A nanobody against a Capitella teleta CARD domain-containing protein

Target sequence: MTFGCLGASQSLRLRILQSRGNMPLLSEQRKQILNVKRVELVESIQLHGLWSLLRSRKILTRPDEDRIKLNRTPFEQVCELLDHLEKRTDRDYDAFCECLKEDNQGYLVTDILLHGA

Starting nanobody (VHH): EVQLQESGGGLVQAGGSLRLSCAASGRTSSIDAMGWFRQAPGKEREFVAEIILDTGYTYYADSVKGRFTISRDNAKNTVYLQMNSLKPEDTAVYYCAAQDDSGYDYEYWGQGTQVTVSS

The target is a CARD domain-containing protein from Capitella teleta, and the sequence shown may be a single domain of it. The site spans helices and loops and is rich in basic side chains, including target R57, K58, R88 and R91. It also takes in the acidic D64 and a loop running from G21 to M23. Residues are numbered sequentially along each chain, without an antibody numbering scheme.

In the starting design, binder framework residues F37, R45 and F47 lie against that loop. D32 in CDR1 forms a salt bridge with target K58, which also hydrogen-bonds to Q99 and the backbones of D100 and G103 in CDR3. In CDR2, E50 pairs with target R91, while T55, Y57 and Y59 cover target S56, R57, R91 and A95 between them. Y104 in CDR3 sits among target L60, T61, D64, H84 and R88.

All structures and binding effects here come from computation, not experiment. Each round makes a substitution in the incumbent, the best design so far, and is judged against it.

Round 1. G103N, in CDR3, ranks about level with the incumbent, so glycine stays. Either residue hydrogen-bonds to target K58 through its backbone, and the new amide adds no contact. Binder Y104 loses its hydrogen bond to the target I59 backbone at no evident cost.

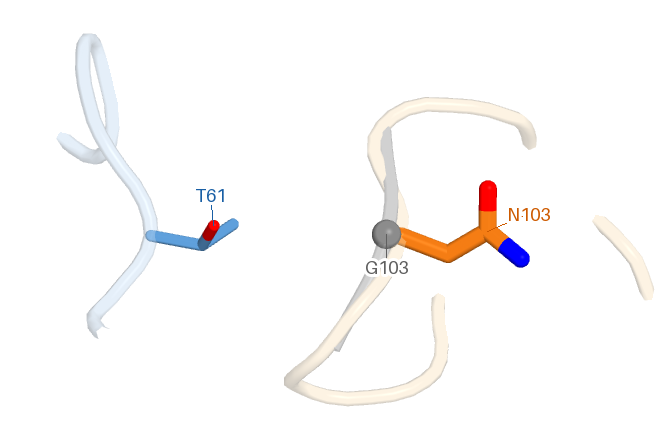
G103N beside target T61, with the old side chain in gray, the new one in orange and the target in blue. These views use one predicted model apiece and draw its polar contacts as dashes; the text counts only contacts that most of the models share.

Round 2. G103E also leaves the ranking essentially unchanged and is not kept. The backbone bond to target K58 persists, and binder Y104 again gives up its bond to target I59. Position 103 seems to contribute through its main chain, which would explain why neither an amide nor a carboxylate makes a difference.

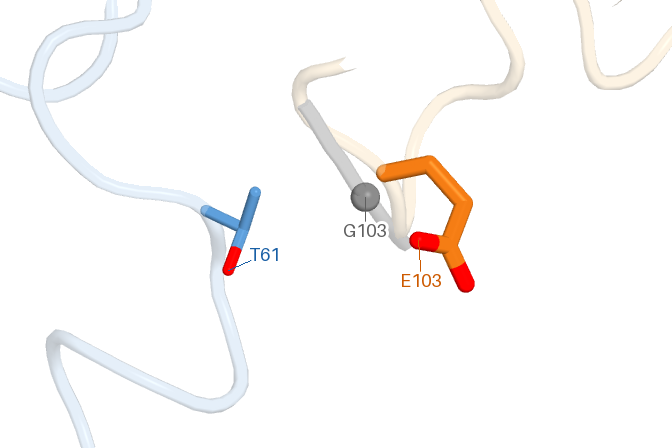
G103E, shown with target T61.

Round 3. With I52G in CDR2, the modelled interface holds steady, and the starting design remains the incumbent. The isoleucine only grazes target S56, R57, K58 and R91, and glycine makes no lasting contact. Binder Y57 gains a hydrogen bond to target R91, and binder Y104 settles against target I59. Either the isoleucine contributes little or these adjustments offset its loss.

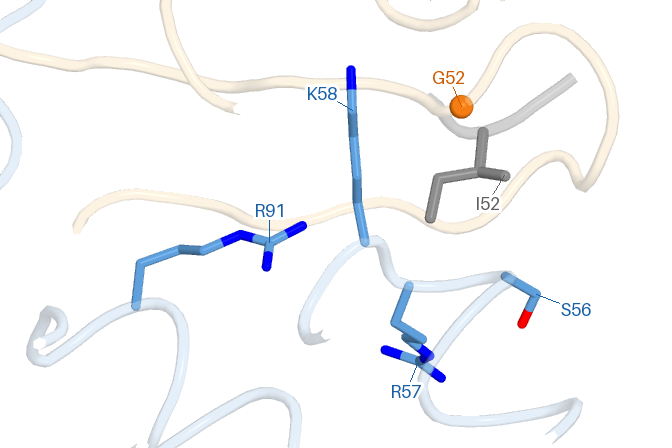
I52G among target S56, R57, K58 and R91.

Round 4. Y104I, in CDR3, ranks far worse and is dropped. The tyrosine rests against target L60, T61, D64, H84 and R88, with hydrogen bonds to D64, H84 and the backbones of I59 and T61. The isoleucine variant cannot be placed reliably on the target, so its contacts are unknown. A short, branched hydrocarbon probably cannot stand in for a flat ring with a polar group in this partly polar pocket.

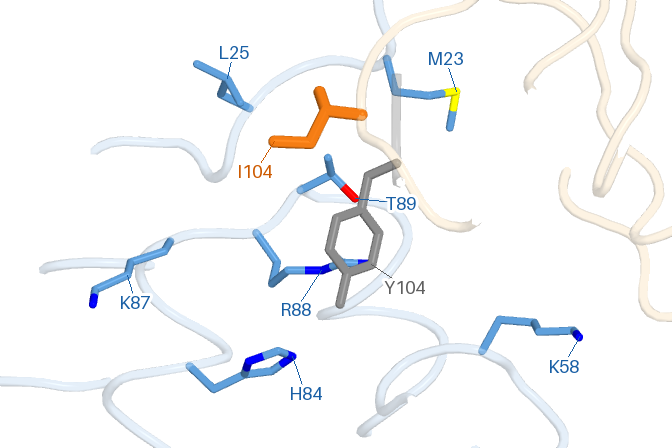
Y104I, with target residues including K58, H84 and R88.

Round 5. The modelled interface improves with D101Q in CDR3, and this variant becomes the incumbent. Aspartate and glutamine both sit at the fringe of target K58 and T61. The substitution removes a negative charge and lengthens the side chain, but the contacts do not explain the gain.

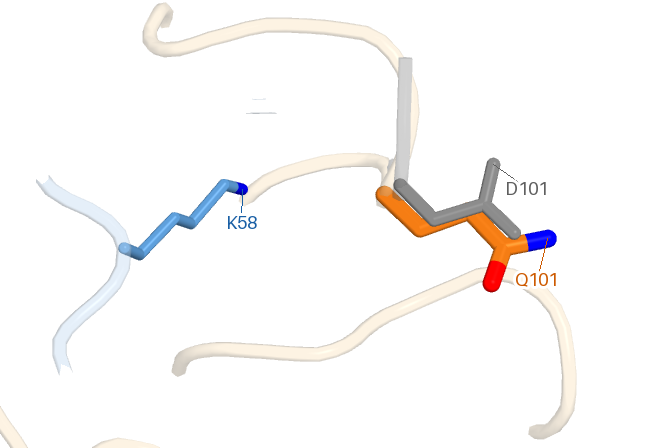
D101Q beside target K58.

Round 6. Y57G, in CDR2, makes the modelled interface deteriorate sharply and is discarded. The tyrosine lies against target S56 and R57, whereas glycine has no stable contact, and the nanobody shifts. Binder I52 and Q99 now reach target R91, and binder Y59 bonds to target D94. However, binder D32 and F37 lose their packing against target K58 and G21, and binder T55 loses its bond to the target S56 backbone. The ring appears to help seat the whole nanobody.

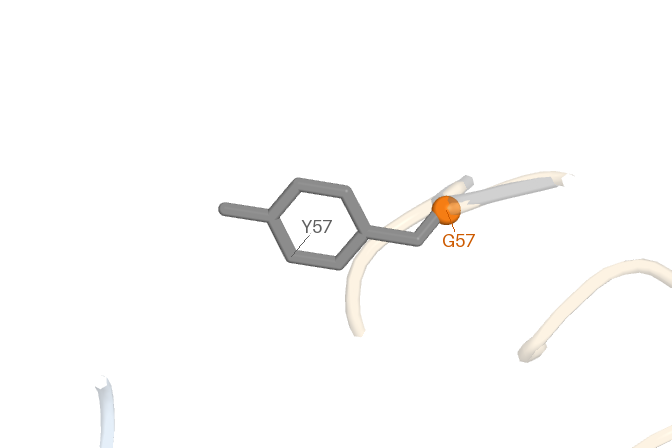
Y57G with the old binder laid onto the new pose, where no target residue is near enough to draw.

Round 7. Y104H ranks better and joins D101Q in the incumbent. Like tyrosine, histidine lies against target L60, T61, H84 and R88 and hydrogen-bonds to D64, although it gives up the packing on D64 and the bond to the T61 backbone. Taken with round 4, this suggests that the pocket suits an aromatic ring able to hydrogen-bond. Why the smaller ring is preferred is not apparent from the contacts.

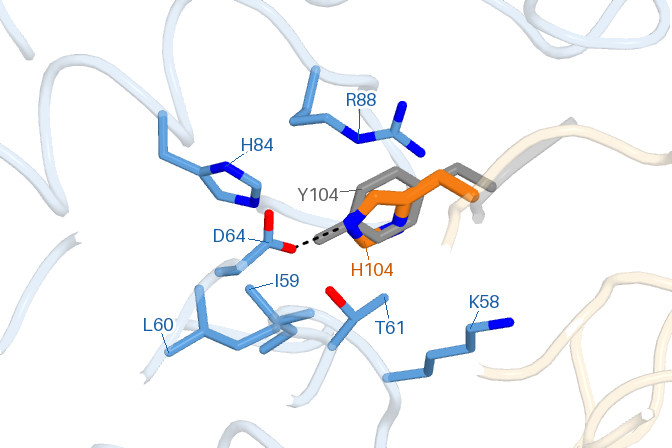
Y104H amid target K58, I59, L60, T61, D64, H84 and R88.

Round 8. D105L, in CDR3, ranks far worse, and the incumbent stands. The aspartate makes only glancing contact with target R20, yet with leucine the model finds no dependable binding position. Putting a hydrophobic group in place of a negative charge near an arginine may be unfavorable, though so light a contact hardly accounts for so large an effect.

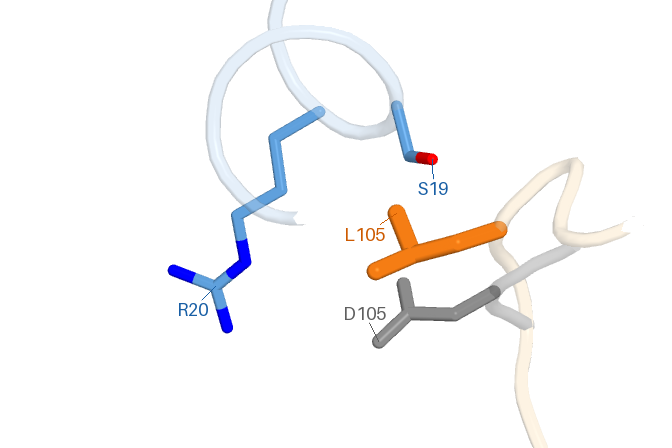
D105L near target S19 and R20.

Round 9. With D105N the modelled interface again deteriorates severely, so aspartate stays. Where aspartate brushes target R20, asparagine brushes S19, R20 and G21. Binder T55 loses its hold on target S56, and binder Q99 its bond to target K58, despite added packing by binder R45 and I52. Since asparagine is nearly the same shape as aspartate, the charge is probably what matters.

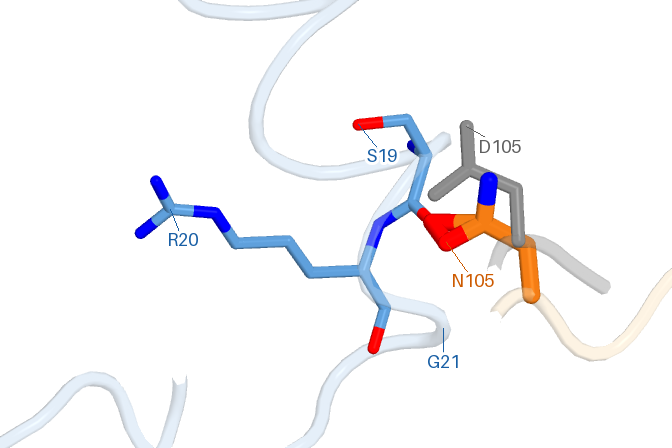
D105N near target S19, R20 and G21.

Round 10. D32Q, in CDR1, ranks far worse and is set aside. Glutamine still lies against target K58 but cannot reproduce the aspartate's salt bridge. Binder D54 pairs with that lysine instead and binder I52 gains packing, while binder F37 and T55 lose contacts with target G21 and S56. A charge supplied from elsewhere apparently does not replace the one at position 32.

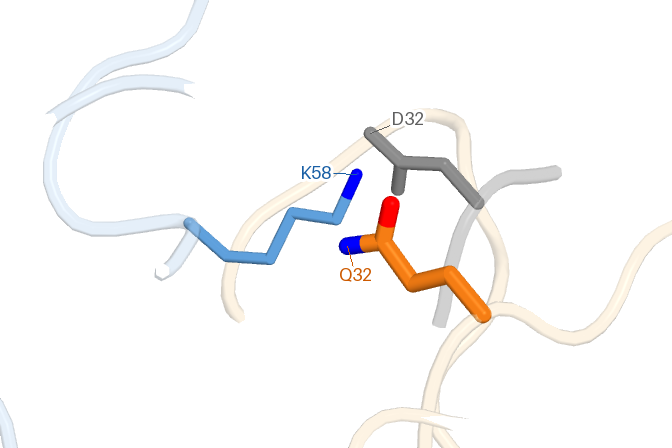
D32Q beside target K58.

Round 11. Q101H brings a steep deterioration in the modelled interface, and glutamine is retained. Both residues merely skim target K58 and T61. Binder I52 gains packing against target R57, and binder T55 loses its packing and hydrogen bond with target S56. The local contacts offer no explanation, so the ring's effect may be indirect.

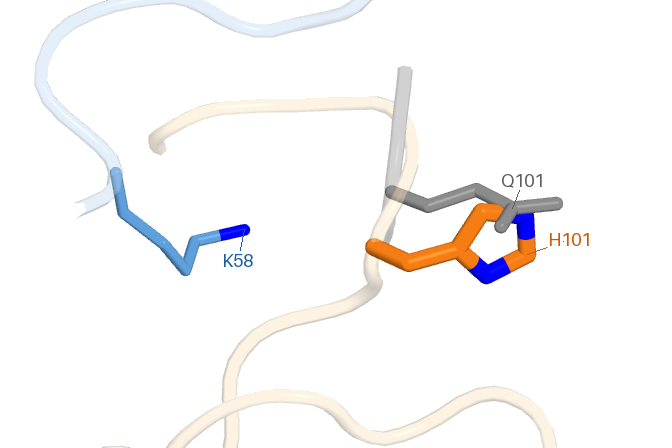
Q101H beside target K58.

Round 12. Y57R ranks far worse than the incumbent and is not adopted. The new arginine leaves the tyrosine's place on target S56 and R57 to form a salt bridge with target D94, and the nanobody moves. Binder F47, I52 and Y59 gain contacts, but binder D32, F37 and T55 suffer the same losses as in round 6. A new salt bridge seems a poor trade when the rest of the interface is displaced.

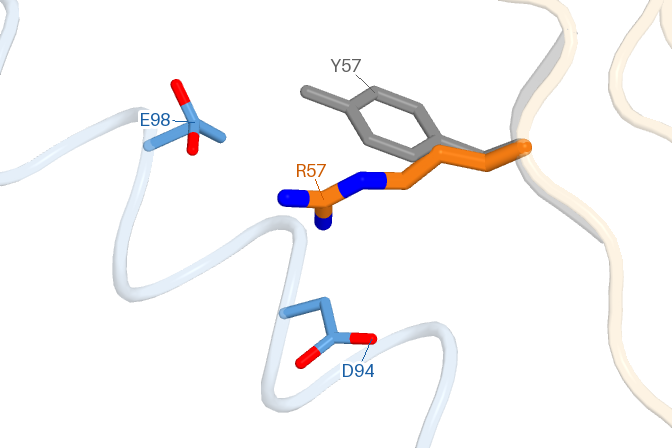
Y57R with target D94 and E98, the old binder laid onto the new pose.

Round 13. The modelled interface deteriorates greatly with Y57L, leaving the incumbent in place. Leucine keeps the contact with target S56 but not with target R57. Binder T55 also comes away from target S56, and binder Y59 from target A95. Hydrophobicity alone looks insufficient here, perhaps because a flat aromatic face lies better against an arginine.

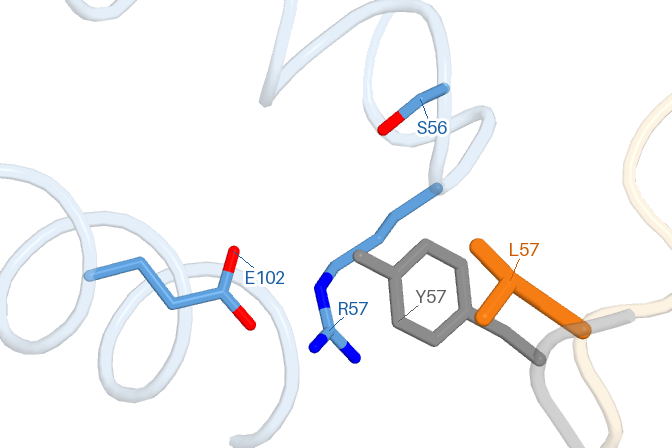
Y57L with target S56, R57 and E102.

Round 14. Y57W ranks better and is carried forward with D101Q and Y104H. Tryptophan gives up target S56, keeps R57, extends onto R91 and A95, and hydrogen-bonds to E98. Binder Y59 trades target A95 for packing against M23 and D94, with a hydrogen bond to the latter. The indole plausibly preserves the aromatic face that glycine, arginine and leucine lack, while adding surface and an NH donor.

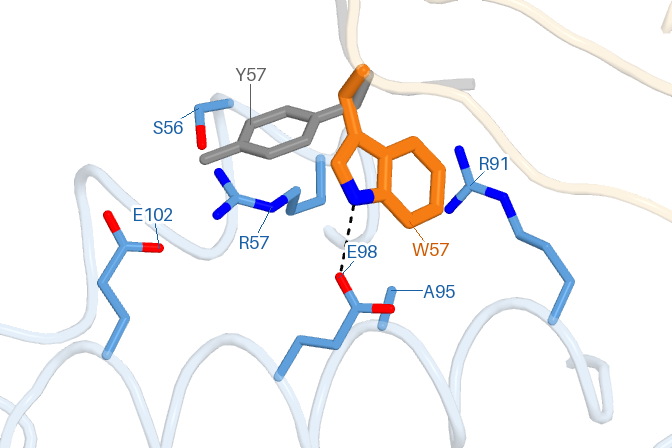
Y57W among target S56, R57, R91, A95, E98 and E102.

Round 15. E50L, in CDR2, ranks far worse and is rejected. The glutamate forms a salt bridge with target R91, and the leucine variant yields no trustworthy model of the complex. With binder W57 lying against that arginine, removing its counter-charge may leave it partly covered and unpaired.

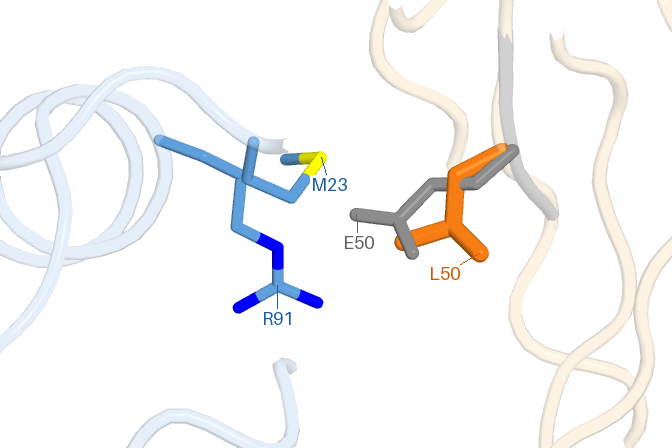
E50L with target M23 and R91, the variant laid onto the earlier design's pose.

Round 16. With D105F the modelled interface deteriorates, and the incumbent holds. In this incumbent, binder D105 rests against target R20 and forms a salt bridge with it. Phenylalanine covers target S19 and R20 but cannot pair with the charge, and the binder D100 backbone loses its bond to target K58. Extra packing by binder I52, W57 and Q99 evidently does not compensate.

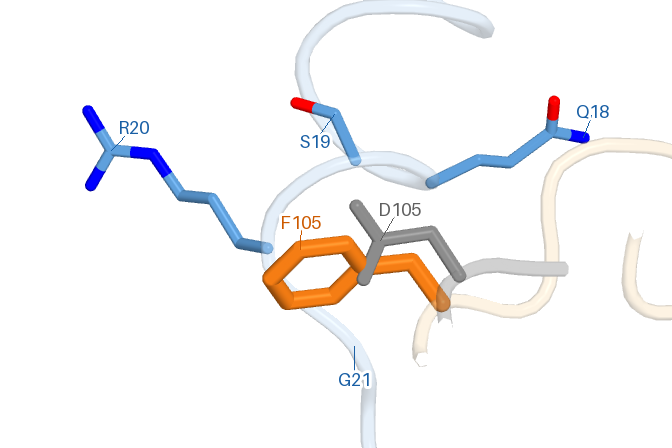
D105F alongside target Q18, S19, R20 and G21.

Round 17. Y106M, in CDR3, ranks worse, so tyrosine stays. Neither residue touches the target consistently. Even so, binder Q99 and D100 lose their hydrogen bonds to target K58, while binder I52 and W109 gain packing against target R57 and N22. The tyrosine may support the CDR3 shape that presents those bonding groups to the lysine.

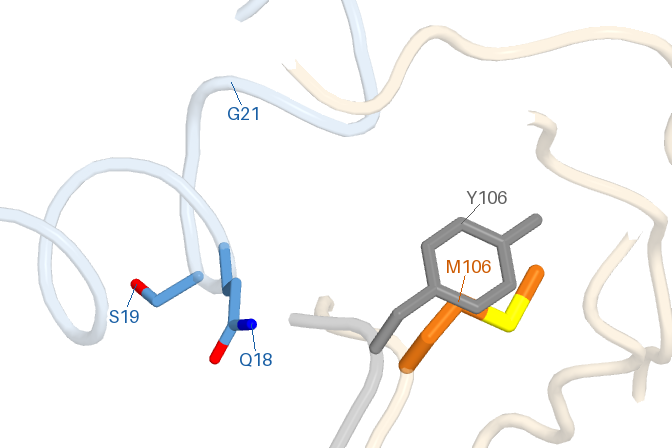
Y106M, shown with target Q18, S19 and G21.

Round 18. D105Q ranks worse and is not kept. The salt bridge to target R20 gives way to a faint contact, and binder Q99, D100 and G103 all lose their hydrogen bonds to target K58. Binder H104 gains a bond to target R88, and binder I52 packs against target R57. Every neutral replacement tried at position 105 ranks below aspartate, which points to the carboxylate as the useful feature.

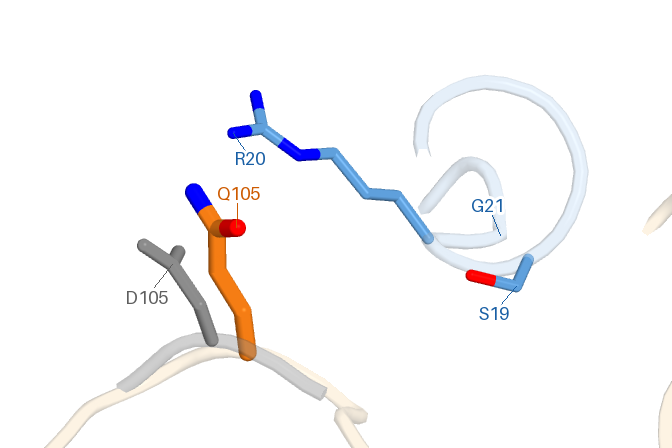
D105Q near target S19, R20 and G21.

The best design overall is the incumbent from round 14, carrying Y57W, D101Q and Y104H. It ranks far better than the starting nanobody, and its interface is predicted with confidence.

Final sequence: EVQLQESGGGLVQAGGSLRLSCAASGRTSSIDAMGWFRQAPGKEREFVAEIILDTGWTYYADSVKGRFTISRDNAKNTVYLQMNSLKPEDTAVYYCAAQDQSGHDYEYWGQGTQVTVSS

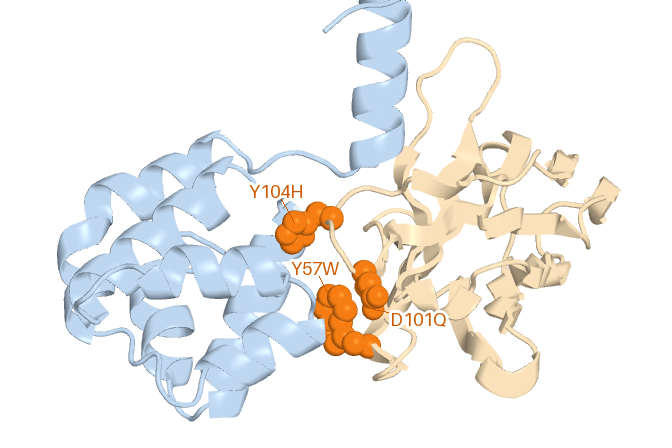
The whole final complex, with the target in pale blue, the binder in pale orange and the side chains that differ from the start as orange spheres.

Against this target, the predictions favor acidic side chains placed opposite the basic ones: binder D32 at target K58, binder E50 at target R91 and binder D105 at target R20. They also favor aromatic rings that can hydrogen-bond at binder positions 57 and 104. Of those tried, tryptophan is best at 57, where it spans target R57, R91 and A95 and reaches E98, and histidine is best at 104, where it bonds to target D64. Glutamine is preferred to aspartate or histidine at binder position 101, for reasons the contacts do not reveal. The framework contacts with the target's G21 to M23 loop remain in the final design, but no round tests them directly.

The predictions disfavor neutralizing binder D32, E50 or D105, even with a similar amide at 32 or 105, and they disfavor non-aromatic residues at 57 and 104. They also favor keeping binder Y106, which may support the CDR3 hydrogen bonds to target K58 without touching the target itself. Binder positions 52 and 103 tolerate the substitutions tried, with no predicted gain.